Target, an HNH domain-containing protein: MKSIIPGEDDKRCFICQKYGPEHVHHCLHGPYRWLADKYGLTVHLCVSCHMLLHDKGRYDRELEALAQEAFESKYSHEEFMQIFQKNWR

Starting binder, a nanobody numbered sequentially along its chain: QVQLQESGGGLVQAGGSLRLSCAASGTSSRIFVMGWYRQAPGKEREFVATILEDGGTNYADSVKGRFTISRDNAKNTVYLQMNSLKPEDTAVYYCAVLGLTPLFRRYWGQGTQVTVSS

Structure prediction before any mutation:
Amino acid sequence: MKSIIPGEDDKRCFICQKYGPEHVHHCLHGPYRWLADKYGLTVHLCVSCHMLLHDKGRYDRELEALAQEAFESKYSHEEFMQIFQKNWR
Amino acid sequence: QVQLQESGGGLVQAGGSLRLSCAASGTSSRIFVMGWYRQAPGKEREFVATILEDGGTNYADSVKGRFTISRDNAKNTVYLQMNSLKPEDTAVYYCAVLGLTPLFRRYWGQGTQVTVSS
């Protein structure tokens, strides 16, 4: 599943740009994780950035908003609401 | 647009120290990540260090224990304290930031030369 998040690629950490990231981070969580997989709402992170985001949870809102923005840029707001039935923006 | 202004580069003997500074201006939004990267002649730009808004840090293995990144959120300024410098640290050092508005937009500085003589 290829990511649709702008600026993301599998060669560099989305956060720090360090080469060779080993973790896939799902921008939507819990019951929405499989939809993040399905629609490419994922970013690659190095071990350090993955641990910092996971342990803190602090930027969850921003990544959730980014996922919705990316989806709506490719599809539409109406489709997002039909599929996800939740607004993160 | 975010403007980045780097300072503190120069010529130093091996074993010496330098402190780089980079101030970000032109934005009212939060800056999520601030970081330093470097590029030696004929090589690709490489990661050096990053610091998140909340203070979380990440370092390249080659600089761990010698370099310290810090930031002053009130001044939107990031610092790199470089100790025990080696000739292989010679490079142009670039500041970069990752903003949250627009979400996750990355901006780069112009670079500052660091030259470590033996």

All structures and effects described here come from computation, and none has been measured in an experiment.

## Design 1: Arg30Lys

Is it correct to say that Arg30Lys is predicted to bind better than the reference, meaning the best design so far?

Result: Incorrect; predicted binding is on par, and the starting nanobody remains the reference. Arg30, in the binder's CDR1 loop, forms a salt bridge with target Glu62. Lysine keeps the positive charge but finds no lasting partner, while binder Asp54 gains a salt bridge with target Lys56. The new pairing may offset the lost one.

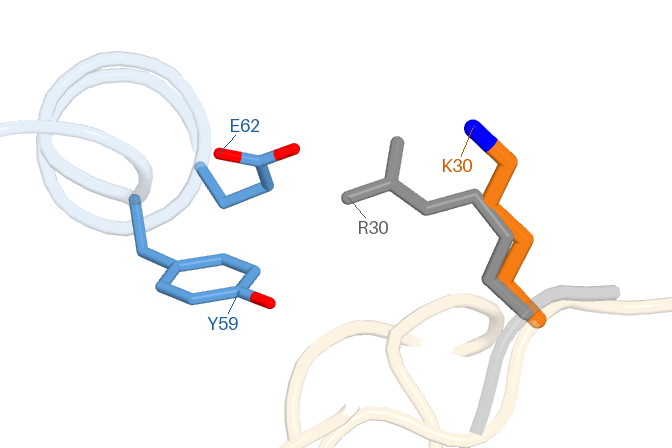
Arg30Lys near target Tyr59 and Glu62, with the old side chain gray, the new one orange and target residues blue. Here and below, any dashes link polar atoms that lie close in one sampled model; the text follows the consensus of the predictions, so the two can differ.

## Design 2: Arg106Met

What is the predicted binding consequence of Arg106Met?

Result: Decline. It is a large one, and the mutation is dropped. Arg106, in CDR3, hydrogen bonds to the backbone of target Phe14 and Ile15 and rests against Gln17. With methionine, the binder cannot be placed on the target with confidence. Methionine is long and flexible but lacks arginine's hydrogen bond donors, which this target loop probably needs.

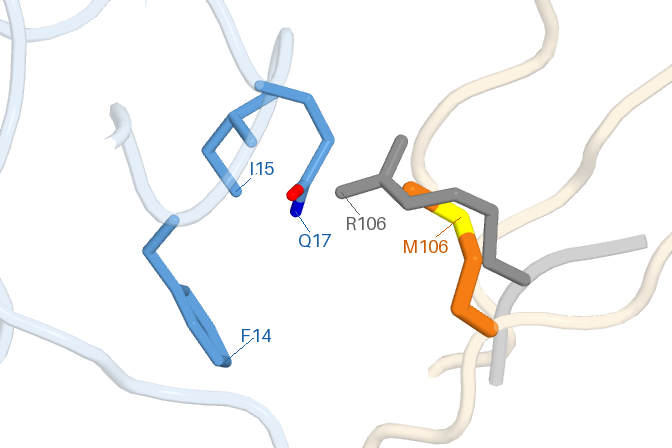
Arg106Met beside target Phe14, Ile15 and Gln17.

## Design 3: Asp54Glu

Is Asp54Glu predicted to be a gain-of-affinity mutation?

Result: No, predicted affinity is about the same, so aspartate stays. Asp54, in CDR2, lies against target Arg58. Glutamate, one carbon longer, keeps that contact and also reaches target Tyr59. Both offer a negative charge beside the arginine, and the extra reach seems to add little.

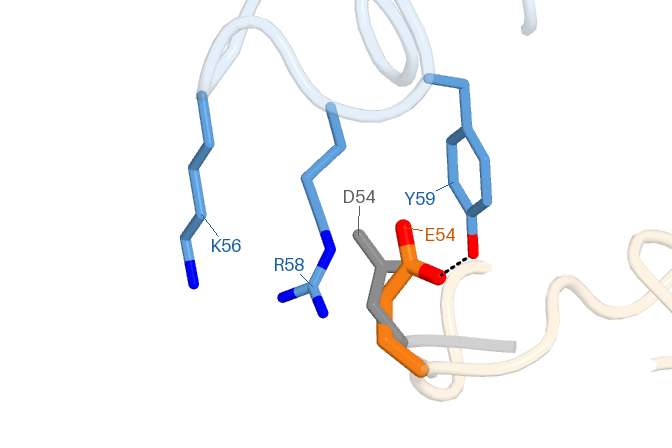
Asp54Glu with target Lys56, Arg58 and Tyr59.

## Design 4: Phe32Val

Suppose Phe32Val were introduced into the binder. What would be expected of its binding?

Result: It would likely improve, and this design becomes the reference. Phe32, in CDR1, touches target Ile15 and Tyr59, whereas valine touches only Tyr59. Losing a contact does not explain a gain. One possibility is that the rigid aromatic ring fits awkwardly here and an aliphatic side chain settles more easily.

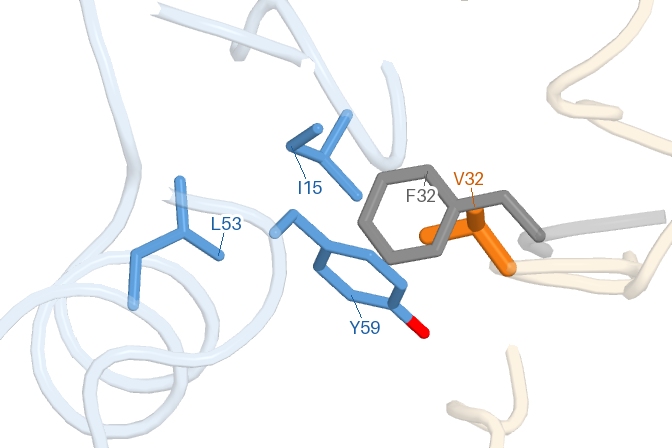
Phe32Val with target Ile15, Leu53 and Tyr59.

## Design 5: Tyr59Glu

Is it correct to say that Tyr59Glu in the binder outperforms the reference in predicted binding?

Result: Incorrect; the two are modelled as about equal, and the reference stands. The binder's Tyr59, in CDR2, only grazes target Lys18. Glutamate could in principle pair with that lysine, but it makes no persistent contact. The position appears too peripheral for the charge to matter.

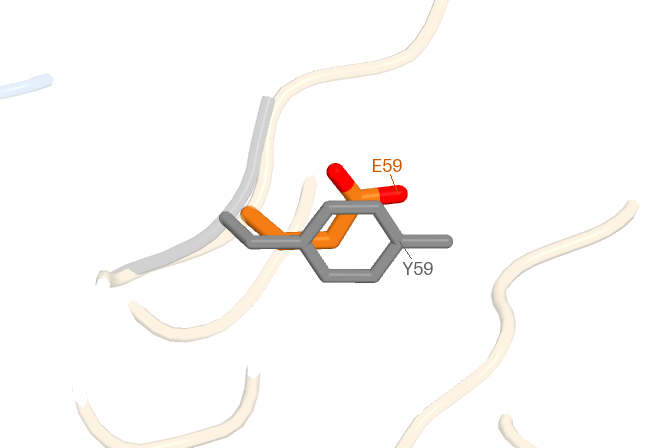
Binder Tyr59Glu, with no target residue close enough to be drawn.

## Design 6: Thr101Ala

What verdict describes the predicted effect of Thr101Ala on binding?

Result: Decline. Threonine is kept. Neither residue at this CDR3 position has a stable contact with the target, so the contacts do not explain the loss. Threonine's branched, hydroxyl-bearing side chain may help shape the loop that presents binder Leu103 and Phe104.

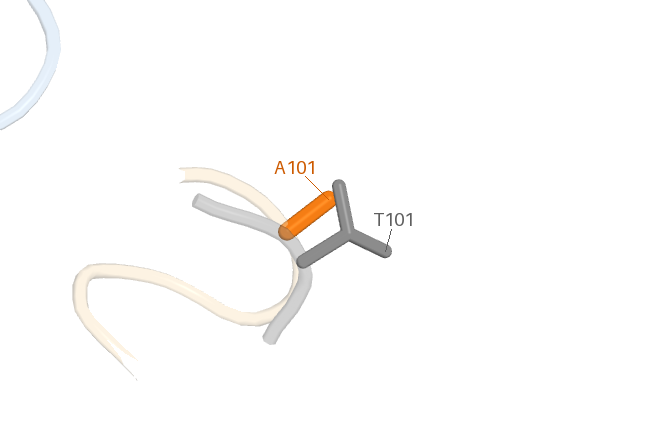
Thr101Ala, with no target residue near enough to be shown.

## Design 7: Arg106Asn

Does Arg106Asn count as a gain-of-affinity mutation in the predictions?

Result: No, it sharply reduces predicted affinity and is discarded. Arginine's hydrogen bonds to the backbone of target Phe14 and Ile15, and its contact with Gln17, give way to a complex with no reliable arrangement. Asparagine can donate hydrogen bonds but is short and neutral. Taken with methionine, this suggests that the site needs reach and donors together, and perhaps the positive charge too.

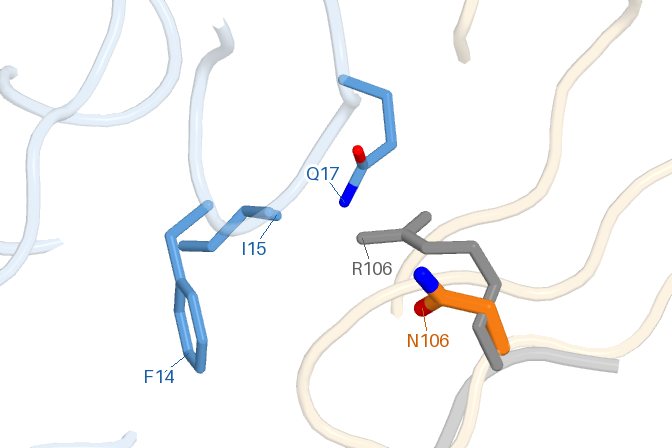
Arg106Asn beside target Phe14, Ile15 and Gln17.

## Design 8: Leu52Phe

Suppose the binder were given Leu52Phe. What would happen to its predicted binding?

Result: It would likely strengthen, and the reference now carries Val32 and Phe52. The binder's Leu52, in CDR2, meets only the target's own Leu52. Phenylalanine keeps that contact and adds target Ile15 and Cys49, plausibly covering more of this hydrophobic patch. Elsewhere, binder Phe47 gains contact with target Cys16, while binder Val33 loses touch with target Ile15.

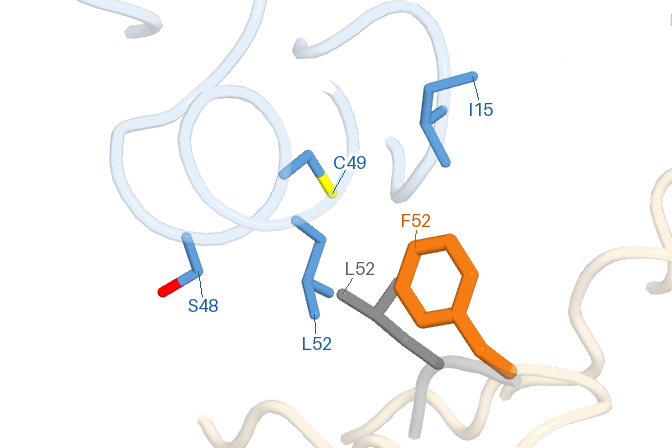
Binder Leu52Phe with target Ile15, Ser48, Cys49 and Leu52.

## Design 9: Val32Leu

Is it correct to say that Val32Leu is predicted to outperform the reference in binding the target?

Result: Correct; it is predicted to bind better and becomes the reference, with Leu32 and Phe52. Valine touches only target Tyr59. Leucine keeps that contact, reaches target Glu62 and forms a backbone hydrogen bond to Tyr59. It may supply useful length without the rigid bulk of the original phenylalanine.

The neighbours adjust too. Binder Arg30 regains its salt bridge with target Glu62, binder Val33 returns to target Ile15, and binder Phe52 trades target Cys49 for Arg58. Target Tyr59 loses a hydrogen bond from binder Glu53 and a contact with binder Leu100.

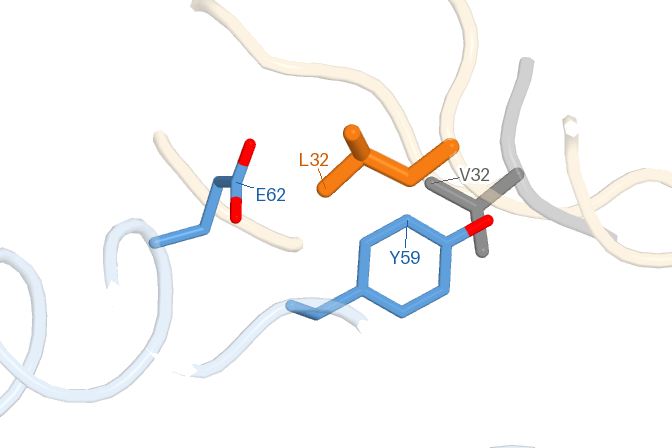
Val32Leu with target Tyr59 and Glu62.

## Design 10: Gly56Ser

How does predicted binding respond to Gly56Ser?

Result: Decline. Glycine stays. Gly56, in CDR2, lightly brushes target Leu52 and Arg58, and serine brushes only Leu52. Binder Leu32, Val33 and Phe52 also lose their contacts with target Glu62, Ile15 and Arg58, respectively. Glycine permits backbone angles that other residues resist, so serine may distort the turn and shift the surrounding fit.

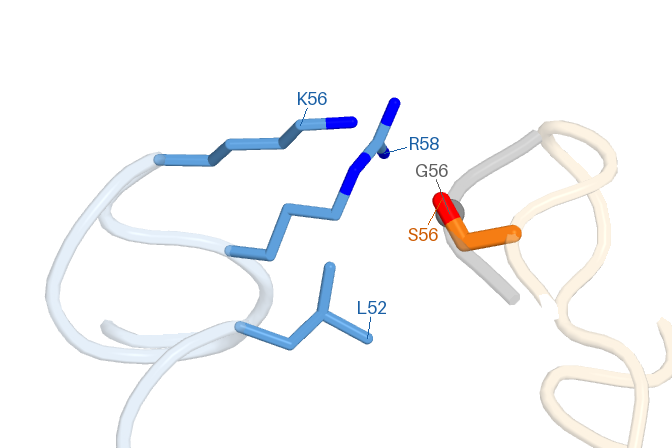
Gly56Ser with target Leu52, Lys56 and Arg58.

## Design 11: Phe52Leu

Is Phe52Leu expected to be a gain-of-affinity mutation?

Result: No, predicted affinity is essentially unchanged, and Phe52 is retained. In this reference the ring touches target Ile15, Leu52, Leu53, Arg58 and Tyr59. Leucine keeps only Leu52 and Tyr59, while binder Glu53 comes to rest against target Tyr59. Phenylalanine is favored alongside Val32 but ties with leucine alongside Leu32, so its advantage seems to depend on the neighbouring residues.

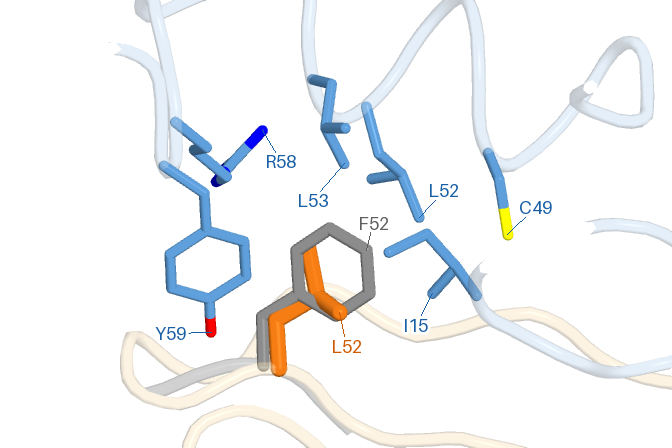
Binder Phe52Leu with target Ile15, Cys49, Leu52, Leu53, Arg58 and Tyr59.

## Design 12: Asn58Glu

If Asn58Glu were introduced, what would be expected to happen to binding?

Result: It would probably weaken greatly, so asparagine stays. Asn58, in CDR2, sits against target Ser48 and hydrogen bonds to it. Glutamate keeps both interactions and adds a salt bridge with target Lys18, so the contacts alone do not account for the decline. Stripping water from a charged group at the interface may cost more than the salt bridge returns.

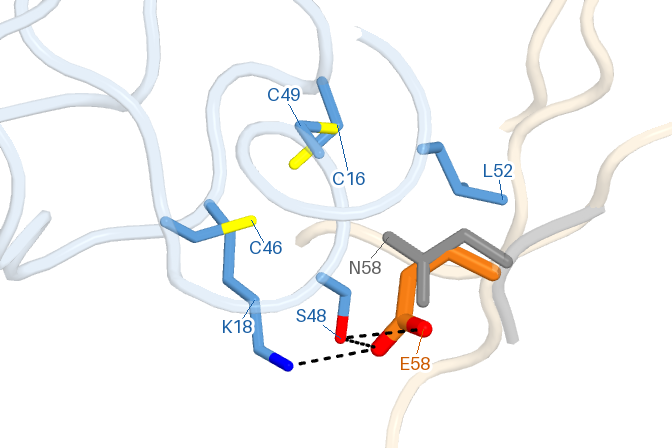
Asn58Glu with target Cys16, Lys18, Cys46, Ser48, Cys49 and Leu52.

## Design 13: Leu103Gly

Is it correct to say that Leu103Gly beats the reference in modelled binding?

Result: Incorrect; it is predicted to underperform by a wide margin and is dropped. Leu103, in CDR3, lies along a target helix at Glu62, Ala65 and Leu66. Glycine leaves only a faint contact with Leu66, probably uncovering hydrophobic surface and loosening the loop. Binder Leu32 also loses its backbone hydrogen bond to target Tyr59 and its contact with Glu62, and binder Val33 leaves target Ile15. Binder Glu53 gains a hydrogen bond to target Tyr59, evidently too little to compensate.

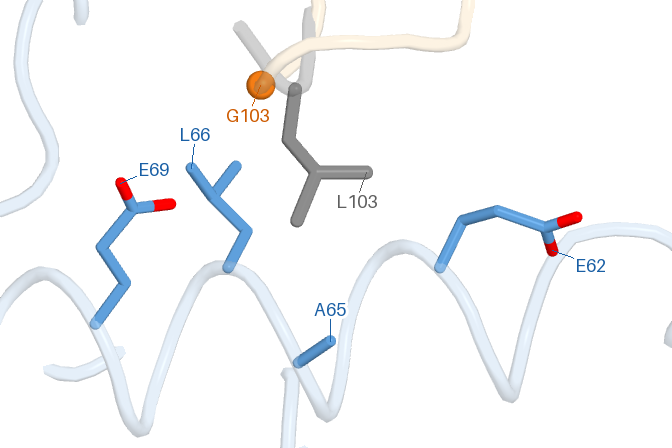
Leu103Gly with target Glu62, Ala65, Leu66 and Glu69.

## Design 14: Tyr59Glu

With Leu32 and Phe52 in place, what verdict describes the predicted binding effect of Tyr59Glu in the binder?

Result: None. The reference keeps its tyrosine. As before, a glancing contact with target Lys18 is replaced by no sustained contact at all. The same outcome in two backgrounds supports the view that this position contributes little.

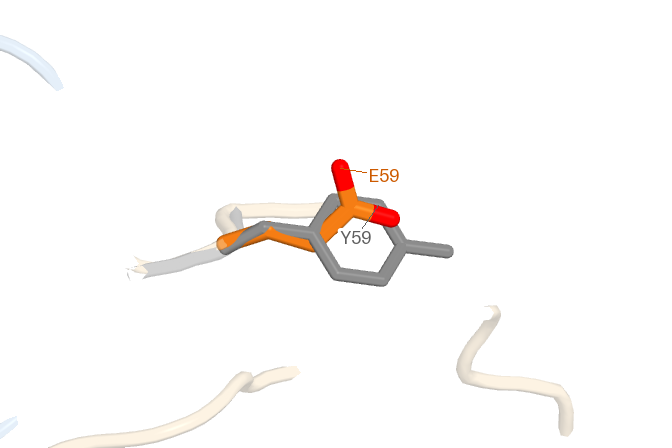
Binder Tyr59Glu, with no target residue within drawing distance.

## Design 15: Val33Ala

Is Val33Ala computed to be a gain-of-affinity mutation?

Result: No, predicted affinity falls steeply, and valine stays. Val33, in CDR1, nestles against target Ile15 and Tyr59, and alanine holds on to neither. Binder Leu32, Thr50 and Phe52 also lose their contacts with target Glu62, Cys16 and Leu53, respectively. Valine's two methyl groups seem to fill a central space and support the packing around it.

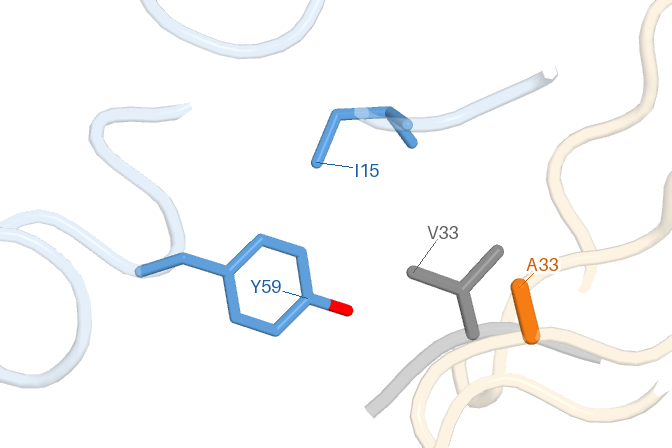
Val33Ala with target Ile15 and Tyr59.

## Design 16: Leu98Tyr

Suppose Leu98Tyr were made in the binder. How would binding be expected to change?

Result: It would probably be much weaker, and the mutation is discarded. Leu98, in CDR3, makes a hydrophobic contact with target Ile15. With tyrosine, no trustworthy binding position emerges. The larger ring and its polar hydroxyl may not fit beside Ile15, where binder Val33 and Phe104 also gather.

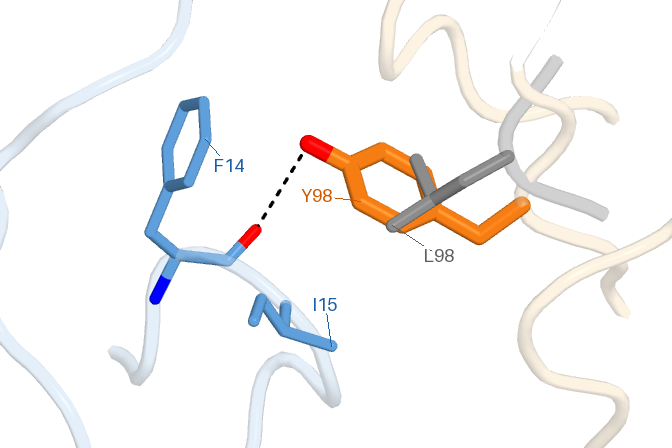
Leu98Tyr with target Phe14 and Ile15.

## Design 17: Asp54Ser

Is it correct to say that Asp54Ser outperforms the reference in predicted binding?

Result: Incorrect; it is predicted to bind far worse, so aspartate stays. In this reference, Asp54 both touches target Arg58 and forms a salt bridge with it. Serine makes no lasting contact, and the binder sits differently on the target. Since glutamate is tolerated in the starting background, the negative charge is probably what matters.

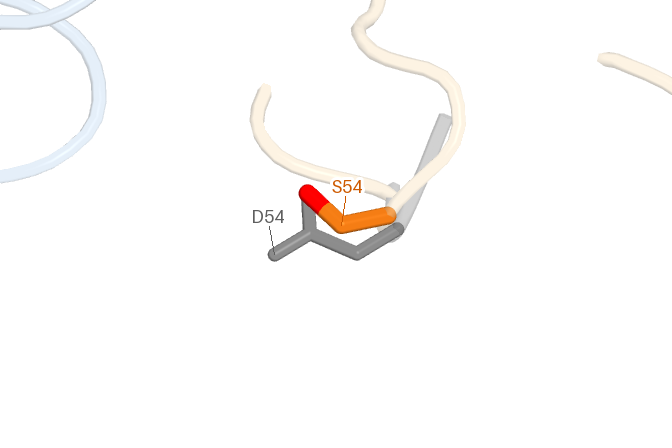
Asp54Ser, with the old binder laid onto the new pose and no target residue close enough to be drawn.

## What this target wants from a binder

The best design overall is Design 9, which carries Phe32Leu and Leu52Phe and is predicted to bind far better than the starting nanobody: QVQLQESGGGLVQAGGSLRLSCAASGTSSRILVMGWYRQAPGKEREFVATIFEDGGTNYADSVKGRFTISRDNAKNTVYLQMNSLKPEDTAVYYCAVLGLTPLFRRYWGQGTQVTVSS

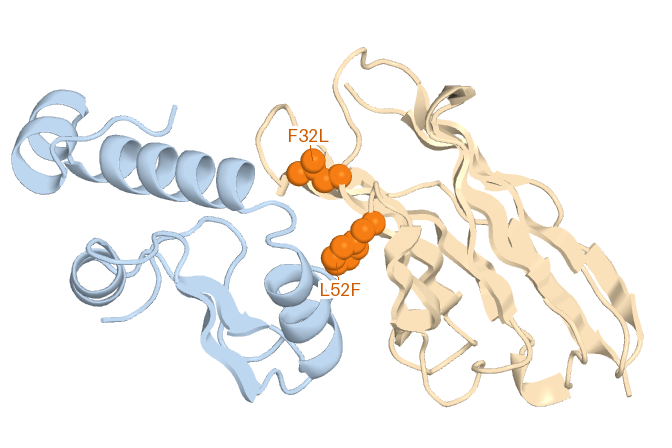
The whole final complex, with the target pale blue, the binder pale orange and the side chains that differ from the start as orange spheres.

The predictions favor a closely fitted hydrophobic centre around target Ile15 and Tyr59. On the binder, that means leucine at 32, valine at 33, leucine at 98, and phenylalanine or, alongside Leu32, leucine at 52. Binder Leu103 and Phe104 cover the target helix around Glu62 and Leu66, while binder Tyr37, Phe47 and Thr50 meet target Cys16. Of these five, only Leu103 is tested by mutation.

Around that centre, the predictions favor specific polar partners on the binder: arginine at 106 for the backbone of target Phe14 and Ile15, an acidic side chain at 54 for target Arg58, and neutral asparagine at 58 for target Ser48. Binder Gly56 and Thr101 are worth keeping, possibly for loop shape, whereas binder positions 30 and 59 tolerate the mutations tried.

The predictions argue against trimming binder Val33 or Leu103, placing a bulky ring at 98, replacing Arg106, removing the charge at 54, or introducing glutamate at 58, even though it adds a salt bridge.